# Substitutions in an antibody Fv against an RBBP9/YdeN family hydrolase

The target is an RBBP9/YdeN family alpha/beta hydrolase from Gammaproteobacteria, possibly a single domain of it.

Target sequence: MRSEPIRYLIVPGWQGSGDEHWQSHWQRSLPNSQRVEQADWLNPDRDAWVAQLERAIAAHATPVILIAHSLGCITVVHWAASAPVELLRRVSGALLVAPADVE

Starting Fv, with heavy and light chains each numbered sequentially: VH: EVQLVESGGGLVQPGGSLRLSCAASGFTISDDLIHWVRQAPGKGLEWVASIFASIGFTSYADSVKGRFTISADTSKNTAYLQMNSLRAEDTAVYYCAREKVEPFGPRILIPQGSFDYWGQGTLVTVSS VL: DIQMTQSPSSLSASVGDRVTITCRASQSISSYLAWYQQKPGKAPKLLIYSASKLQSGVPSRFSGSRSGTDFTLTISSLQPEDFATYYCQQGYFLGATFGQGTKVEIK

All structures and binding effects described here are computed predictions, not laboratory measurements.

## Light L94K

What happens when lysine replaces this CDR-L3 leucine?

Result: The modelled interaction gets much weaker. Light Leu94 rests against target Trp22, Trp26 and Val97, whereas the lysine variant has no reliable placement. This hydrophobic patch probably accommodates a charge poorly.

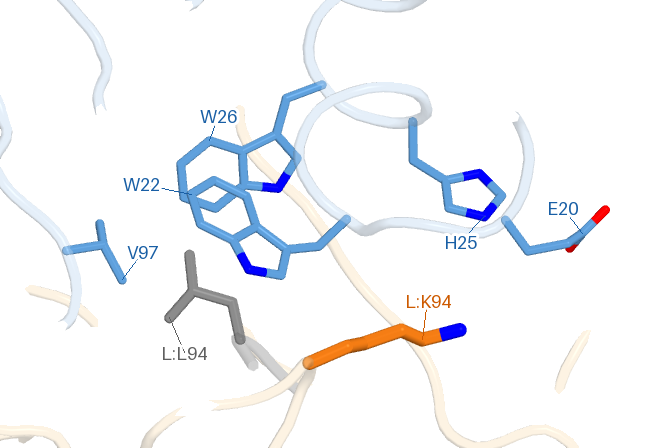
Light L94K beside target Trp22, Trp26 and Val97, with the old side chain gray, the new one orange and target residues blue. These views use one predicted model apiece and draw its polar contacts as dashes; the text follows the consensus of the predictions, so the two can differ.

## Heavy R107M

How does methionine compare with arginine in CDR-H3?

Result: The modelled interaction is essentially unchanged, and the parent sequence stays. Methionine gives up arginine's hydrogen bond to the target Val91 backbone and its packing on Ser92. The main-chain bond to target Ala94 survives and may matter more.

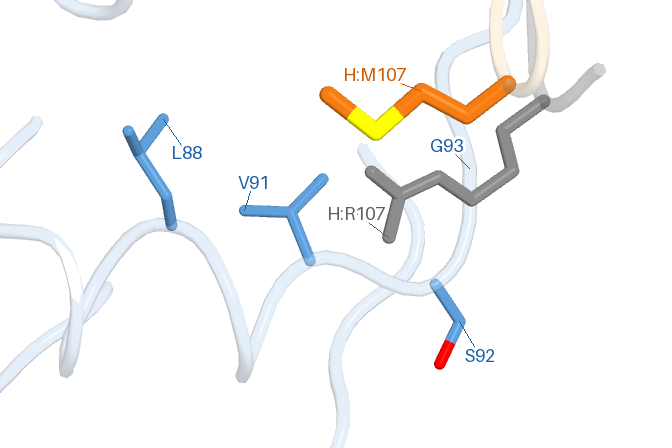
Heavy R107M near target Val91 and Ser92.

## Heavy S59Q + P111M, light S30H

What follows from larger side chains in CDR-H2, CDR-H3 and CDR-L1?

Result: Together they weaken the modelled interaction. Heavy Gln59 gains a hydrogen bond to target Trp26, and heavy Met111 keeps proline's packing while bonding to the target Leu96 backbone. Light His30, like serine, only grazes the target. Light Arg66 loses its salt bridge to target Asp101, a possible cost that cannot be assigned to one substitution.

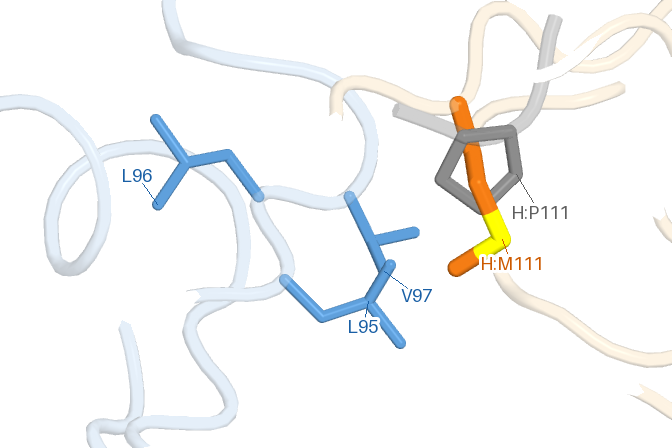
Heavy P111M beside target Leu95, Leu96 and Val97.

## Light Y92N

What does asparagine do in place of this CDR-L3 tyrosine?

Result: The modelled interaction weakens sharply. Light Tyr92 contacts target His69, Ser70 and Ala98, hydrogen-bonding to His69 and Ser70. With asparagine the predicted arrangement is uncertain, perhaps because a short polar side chain cannot supply the same packing.

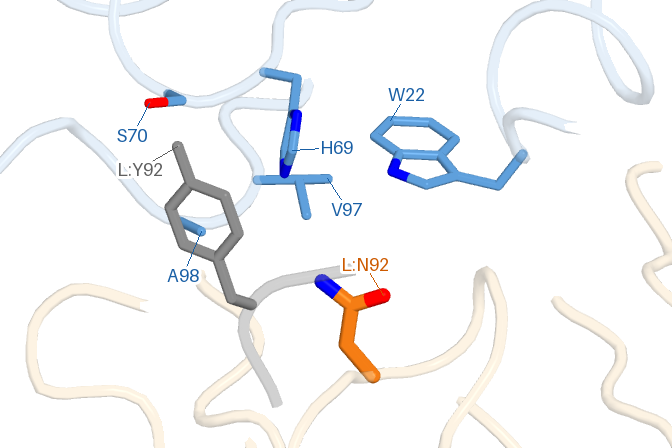
Light Y92N, overlaid on the earlier pose, near target His69, Ser70 and Ala98.

## Heavy L109V

Does a shorter, beta-branched side chain matter here in CDR-H3?

Result: The modelled interaction gets stronger, and this becomes the parent sequence. Both residues form main-chain hydrogen bonds with target Ala94 and Leu96, and valine's preference for strands may suit that pairing. The Fv also shifts: heavy Ile55 reaches target Ile65, and heavy Asp62 trades proximity to the like-charged target Glu20 for a salt bridge with Arg28.

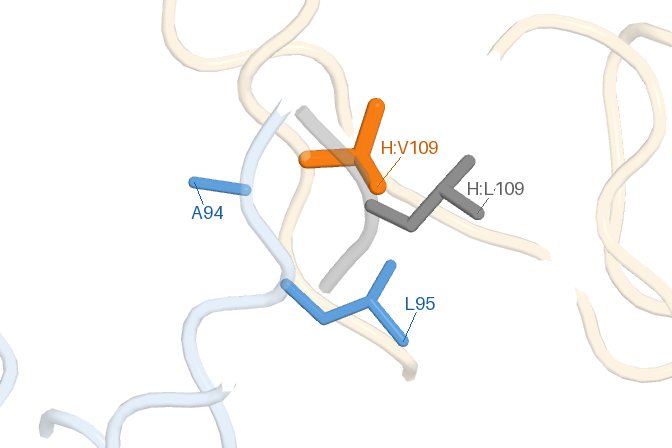
Heavy L109V beside target Ala94 and Leu95.

## Heavy G105L, light Y92M + F93D

What comes of adding leucine to CDR-H3 while replacing neighbouring CDR-L3 aromatics?

Result: A stronger modelled interaction makes this the new parent sequence. Light Met92 packs against target Trp22 and His69, where tyrosine met His69 and Ala98. Light Asp93 gives up phenylalanine's contacts with target Trp26 and His69, but keeps Trp22 and hydrogen-bonds to His25, a plausible partner for a carboxylate. Heavy position 105 has no consistent contact before or after. The credit belongs to the combination.

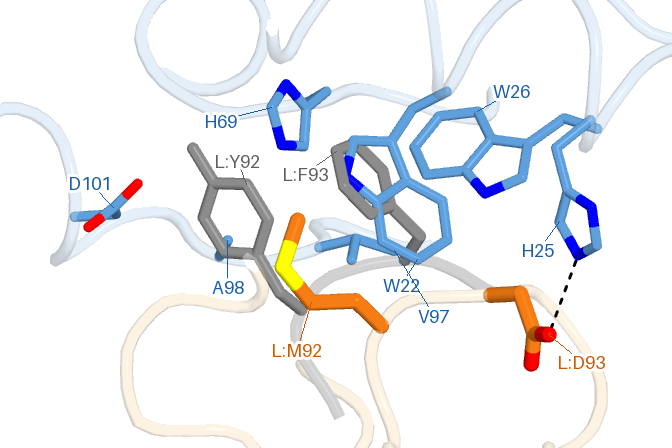
Light Y92M + F93D among target Trp22, His25, Trp26 and His69.

## Heavy V109L

How does the original leucine fare in this new background?

Result: The modelled interaction becomes far weaker. Main-chain bonds to target Ala94 and Leu96 persist, but the Fv moves, separating heavy Ile55 from target Ser92 and Gly93, and heavy Phe57 from target Tyr8. This side chain seems to influence how the whole antibody sits.

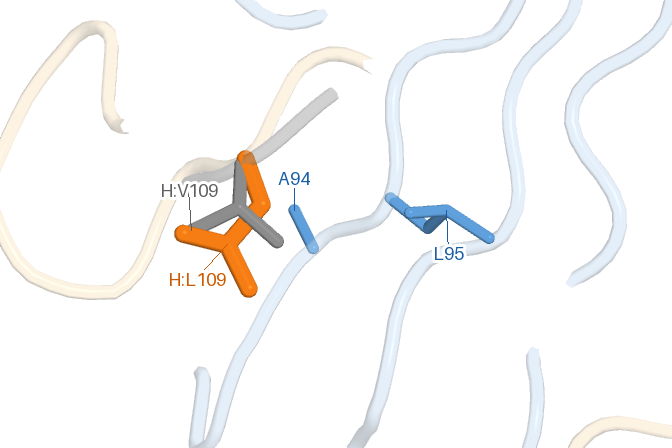
Heavy V109L next to target Ala94 and Leu95.

## Heavy I55L, light Y32S + M92Y

What if CDR-H2 takes a leucine, CDR-L1 a serine and CDR-L3 its original tyrosine?

Result: The modelled interaction is much weaker. Light Tyr92 recovers its hydrogen bonds to target His69 and Ser70, but light Ser32 only brushes target Ala98, which tyrosine covered. In the shifted complex, heavy Leu55 meets target Leu95 instead of Ser92 and Gly93, and heavy Phe57 leaves target Tyr8, Leu30 and Ile67. Lost packing may outweigh the regained bonds.

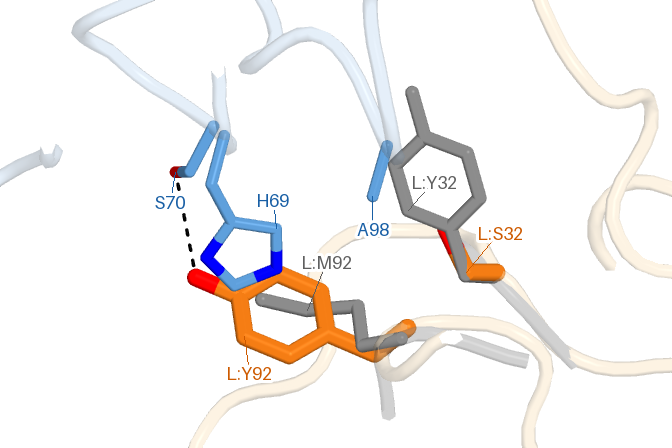
Light M92Y + Y32S near target His69, Ser70 and Ala98, with the old binder overlaid on the new pose.

## Heavy F52I + F57L + S59V

How does CDR-H2 respond to aliphatic side chains at these positions?

Result: The set greatly weakens the modelled interaction. Heavy Ile52 scarcely reaches target Leu95, against which phenylalanine rested. Heavy Leu57 keeps target Tyr8 but loses Leu30, Ile67 and Leu95, while heavy Val59 contacts target Trp26 instead of Ser29. The rings probably cover this nonpolar surface better, though neither is tested alone.

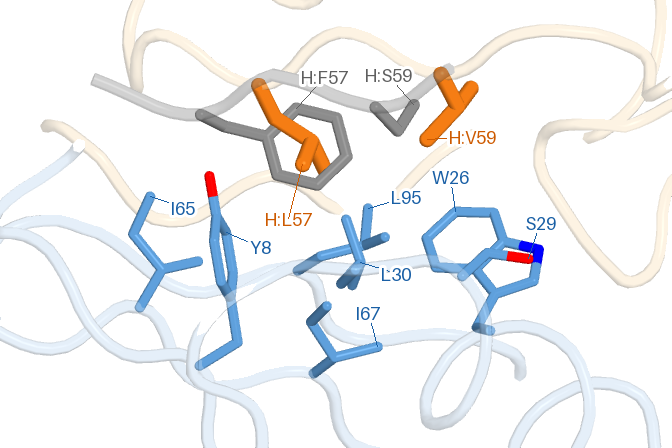
Heavy F57L + S59V around target Tyr8, Trp26, Ser29 and Leu95.

## Light L94W

What does tryptophan do at this CDR-L3 position?

Result: The modelled interaction gets weaker. In the parent sequence, light Leu94 touches target Trp26, Leu30 and Ile67; tryptophan meets Trp22, Trp26, Leu95 and Val97. Its bulk may drive the accompanying shift, which breaks the heavy Thr58 bond to target Tyr8 and the heavy Asp62 salt bridge.

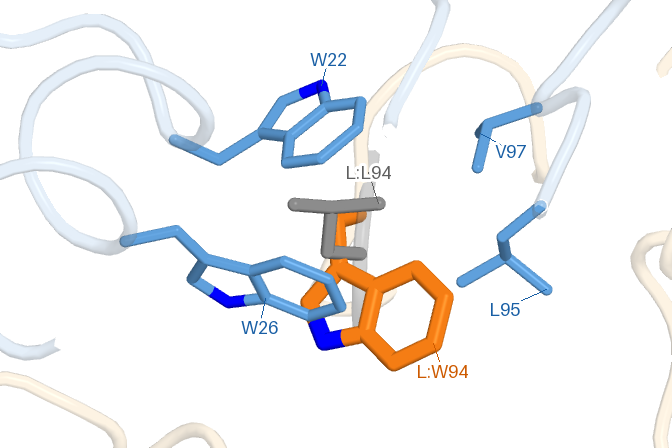
Light L94W among target Trp22, Trp26, Leu95 and Val97, with the old binder overlaid on the new pose.

## Heavy I55N

What happens when this CDR-H2 isoleucine becomes polar?

Result: A far weaker modelled interaction follows. Heavy Ile55 nestles against target Ile65, Ser92 and Gly93, whereas the variant cannot be positioned with confidence. Asparagine is probably a poor substitute for that nonpolar packing.

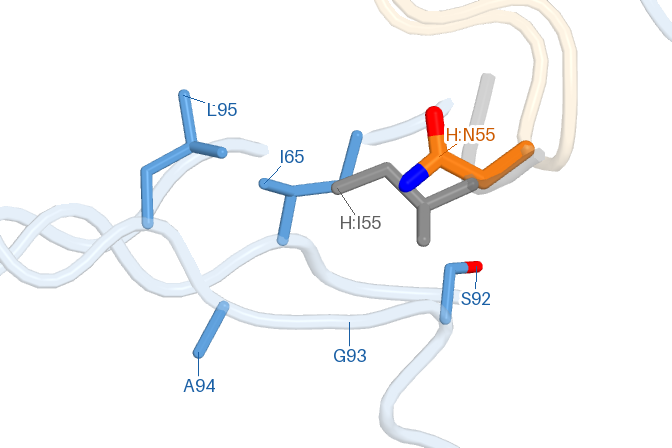
Heavy I55N, overlaid on the earlier pose, near target Ile65, Ser92 and Gly93.

## Heavy P111W

How does tryptophan compare with this CDR-H3 proline?

Result: The modelled interaction weakens greatly. Heavy Pro111 lies against target Leu95, and no dependable arrangement emerges with tryptophan. Crowding or lost loop rigidity could be responsible, and either would fit the earlier variant containing heavy Met111.

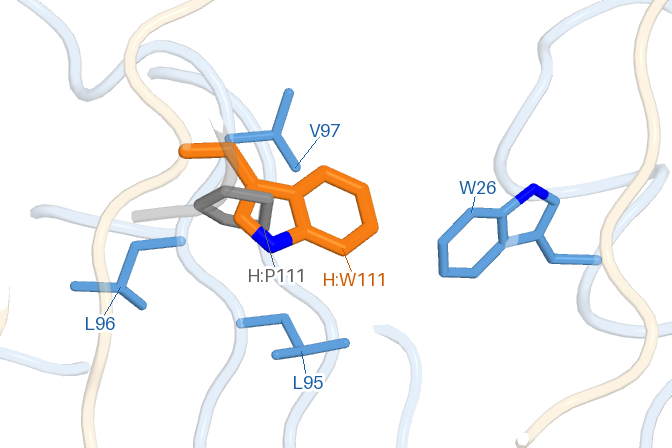
Heavy P111W beside target Trp26, Leu95 and Val97.

## Heavy F104V

What follows from trimming this CDR-H3 phenylalanine to valine?

Result: The modelled interaction strengthens, and the substitution joins the parent sequence. Heavy Phe104 packs against target Val77, while valine only skims Val77 and Leu96. Heavy Ile55 gains target Leu95, but the heavy Asp62 salt bridge disappears. These contacts do not clearly explain the improvement.

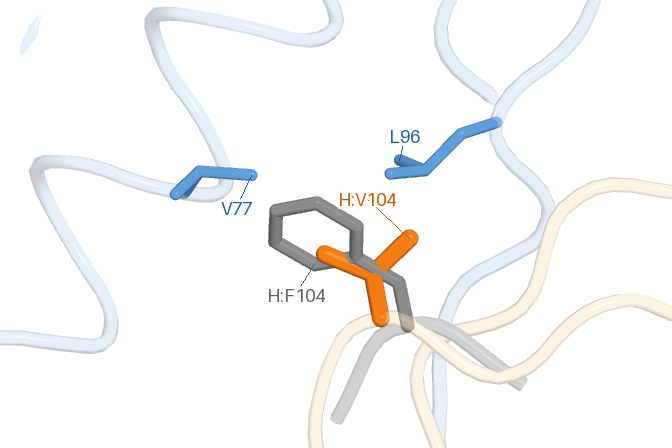
Heavy F104V near target Val77 and Leu96.

## Heavy V109P

What does proline do at this point in CDR-H3?

Result: The modelled interaction gets much weaker, leaving no trustworthy structure. Heavy Val109 pairs with target Ala94 and Leu96 through its main chain. Proline lacks an amide hydrogen, so it probably interrupts that pairing.

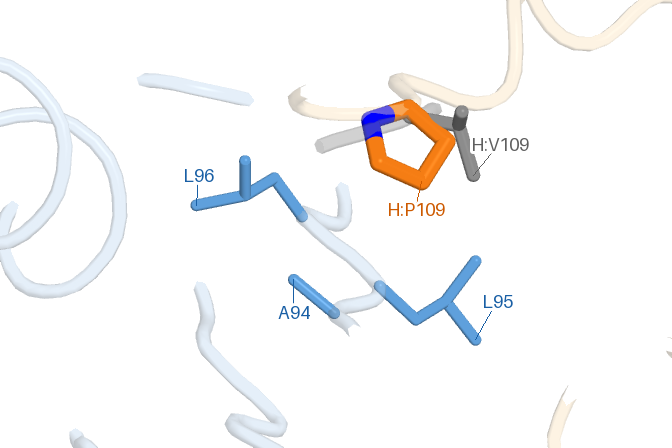
Heavy V109P alongside target Ala94, Leu95 and Leu96.

## Heavy V109Y + I110V, light M92Y

How do tyrosines in CDR-H3 and CDR-L3 combine with a shortened isoleucine?

Result: The modelled interaction is weaker. Heavy Tyr109 keeps the main-chain bonds, and heavy Val110 still touches target Leu96 and Pro99. Light Tyr92, however, lacks methionine's contacts with target Trp22, Trp26 and Val97, and heavy Ile55 and Phe57 lose packing. These losses may explain the decline, but no substitution is isolated.

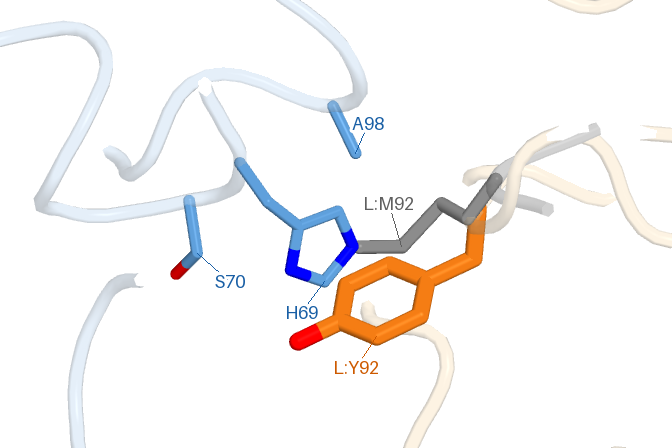
Light M92Y near target His69, Ser70 and Ala98, with the old binder overlaid on the new pose.

## What the target wants from a binder

The best design carries heavy F104V + G105L + L109V and light Y92M + F93D. Its modelled interaction is much stronger than the starting Fv's, and its interface is confidently predicted.

Final Fv: VH: EVQLVESGGGLVQPGGSLRLSCAASGFTISDDLIHWVRQAPGKGLEWVASIFASIGFTSYADSVKGRFTISADTSKNTAYLQMNSLRAEDTAVYYCAREKVEPVLPRIVIPQGSFDYWGQGTLVTVSS VL: DIQMTQSPSSLSASVGDRVTITCRASQSISSYLAWYQQKPGKAPKLLIYSASKLQSGVPSRFSGSRSGTDFTLTISSLQPEDFATYYCQQGMDLGATFGQGTKVEIK

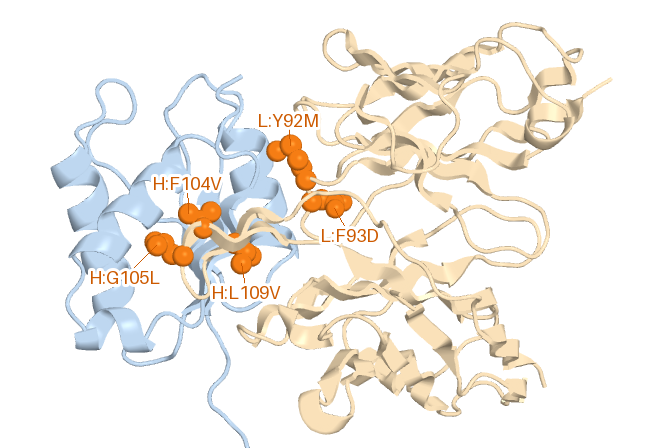
The final complex, with the target pale blue, the binder pale orange and side chains differing from the start as orange spheres.

The predictions favor a CDR-H3 that pairs with the target strand at Ala94 and Leu96. Valine is preferred at heavy 109, flanked by Ile108 and Ile110 against target Leu96, with compact Pro111 on target Leu95. Valine also beats phenylalanine at heavy 104, while heavy 107 accepts arginine or methionine.

In CDR-H2, they favor hydrophobic coverage of target Tyr8, Ile65 and Leu95 by heavy Phe52, Ile55 and Phe57. In CDR-L3, a medium-sized nonpolar Leu94 suits target Trp26 and Ile67. Light Met92 and Asp93, supported only as part of a combination, engage target Trp22, His25 and His69.

The predictions argue against proline or leucine at heavy 109, tryptophan at heavy 111 or light 94, lysine at light 94, and asparagine at heavy 55 or light 92. New hydrogen bonds do not ensure a stronger modelled interaction, especially when hydrophobic packing is lost elsewhere.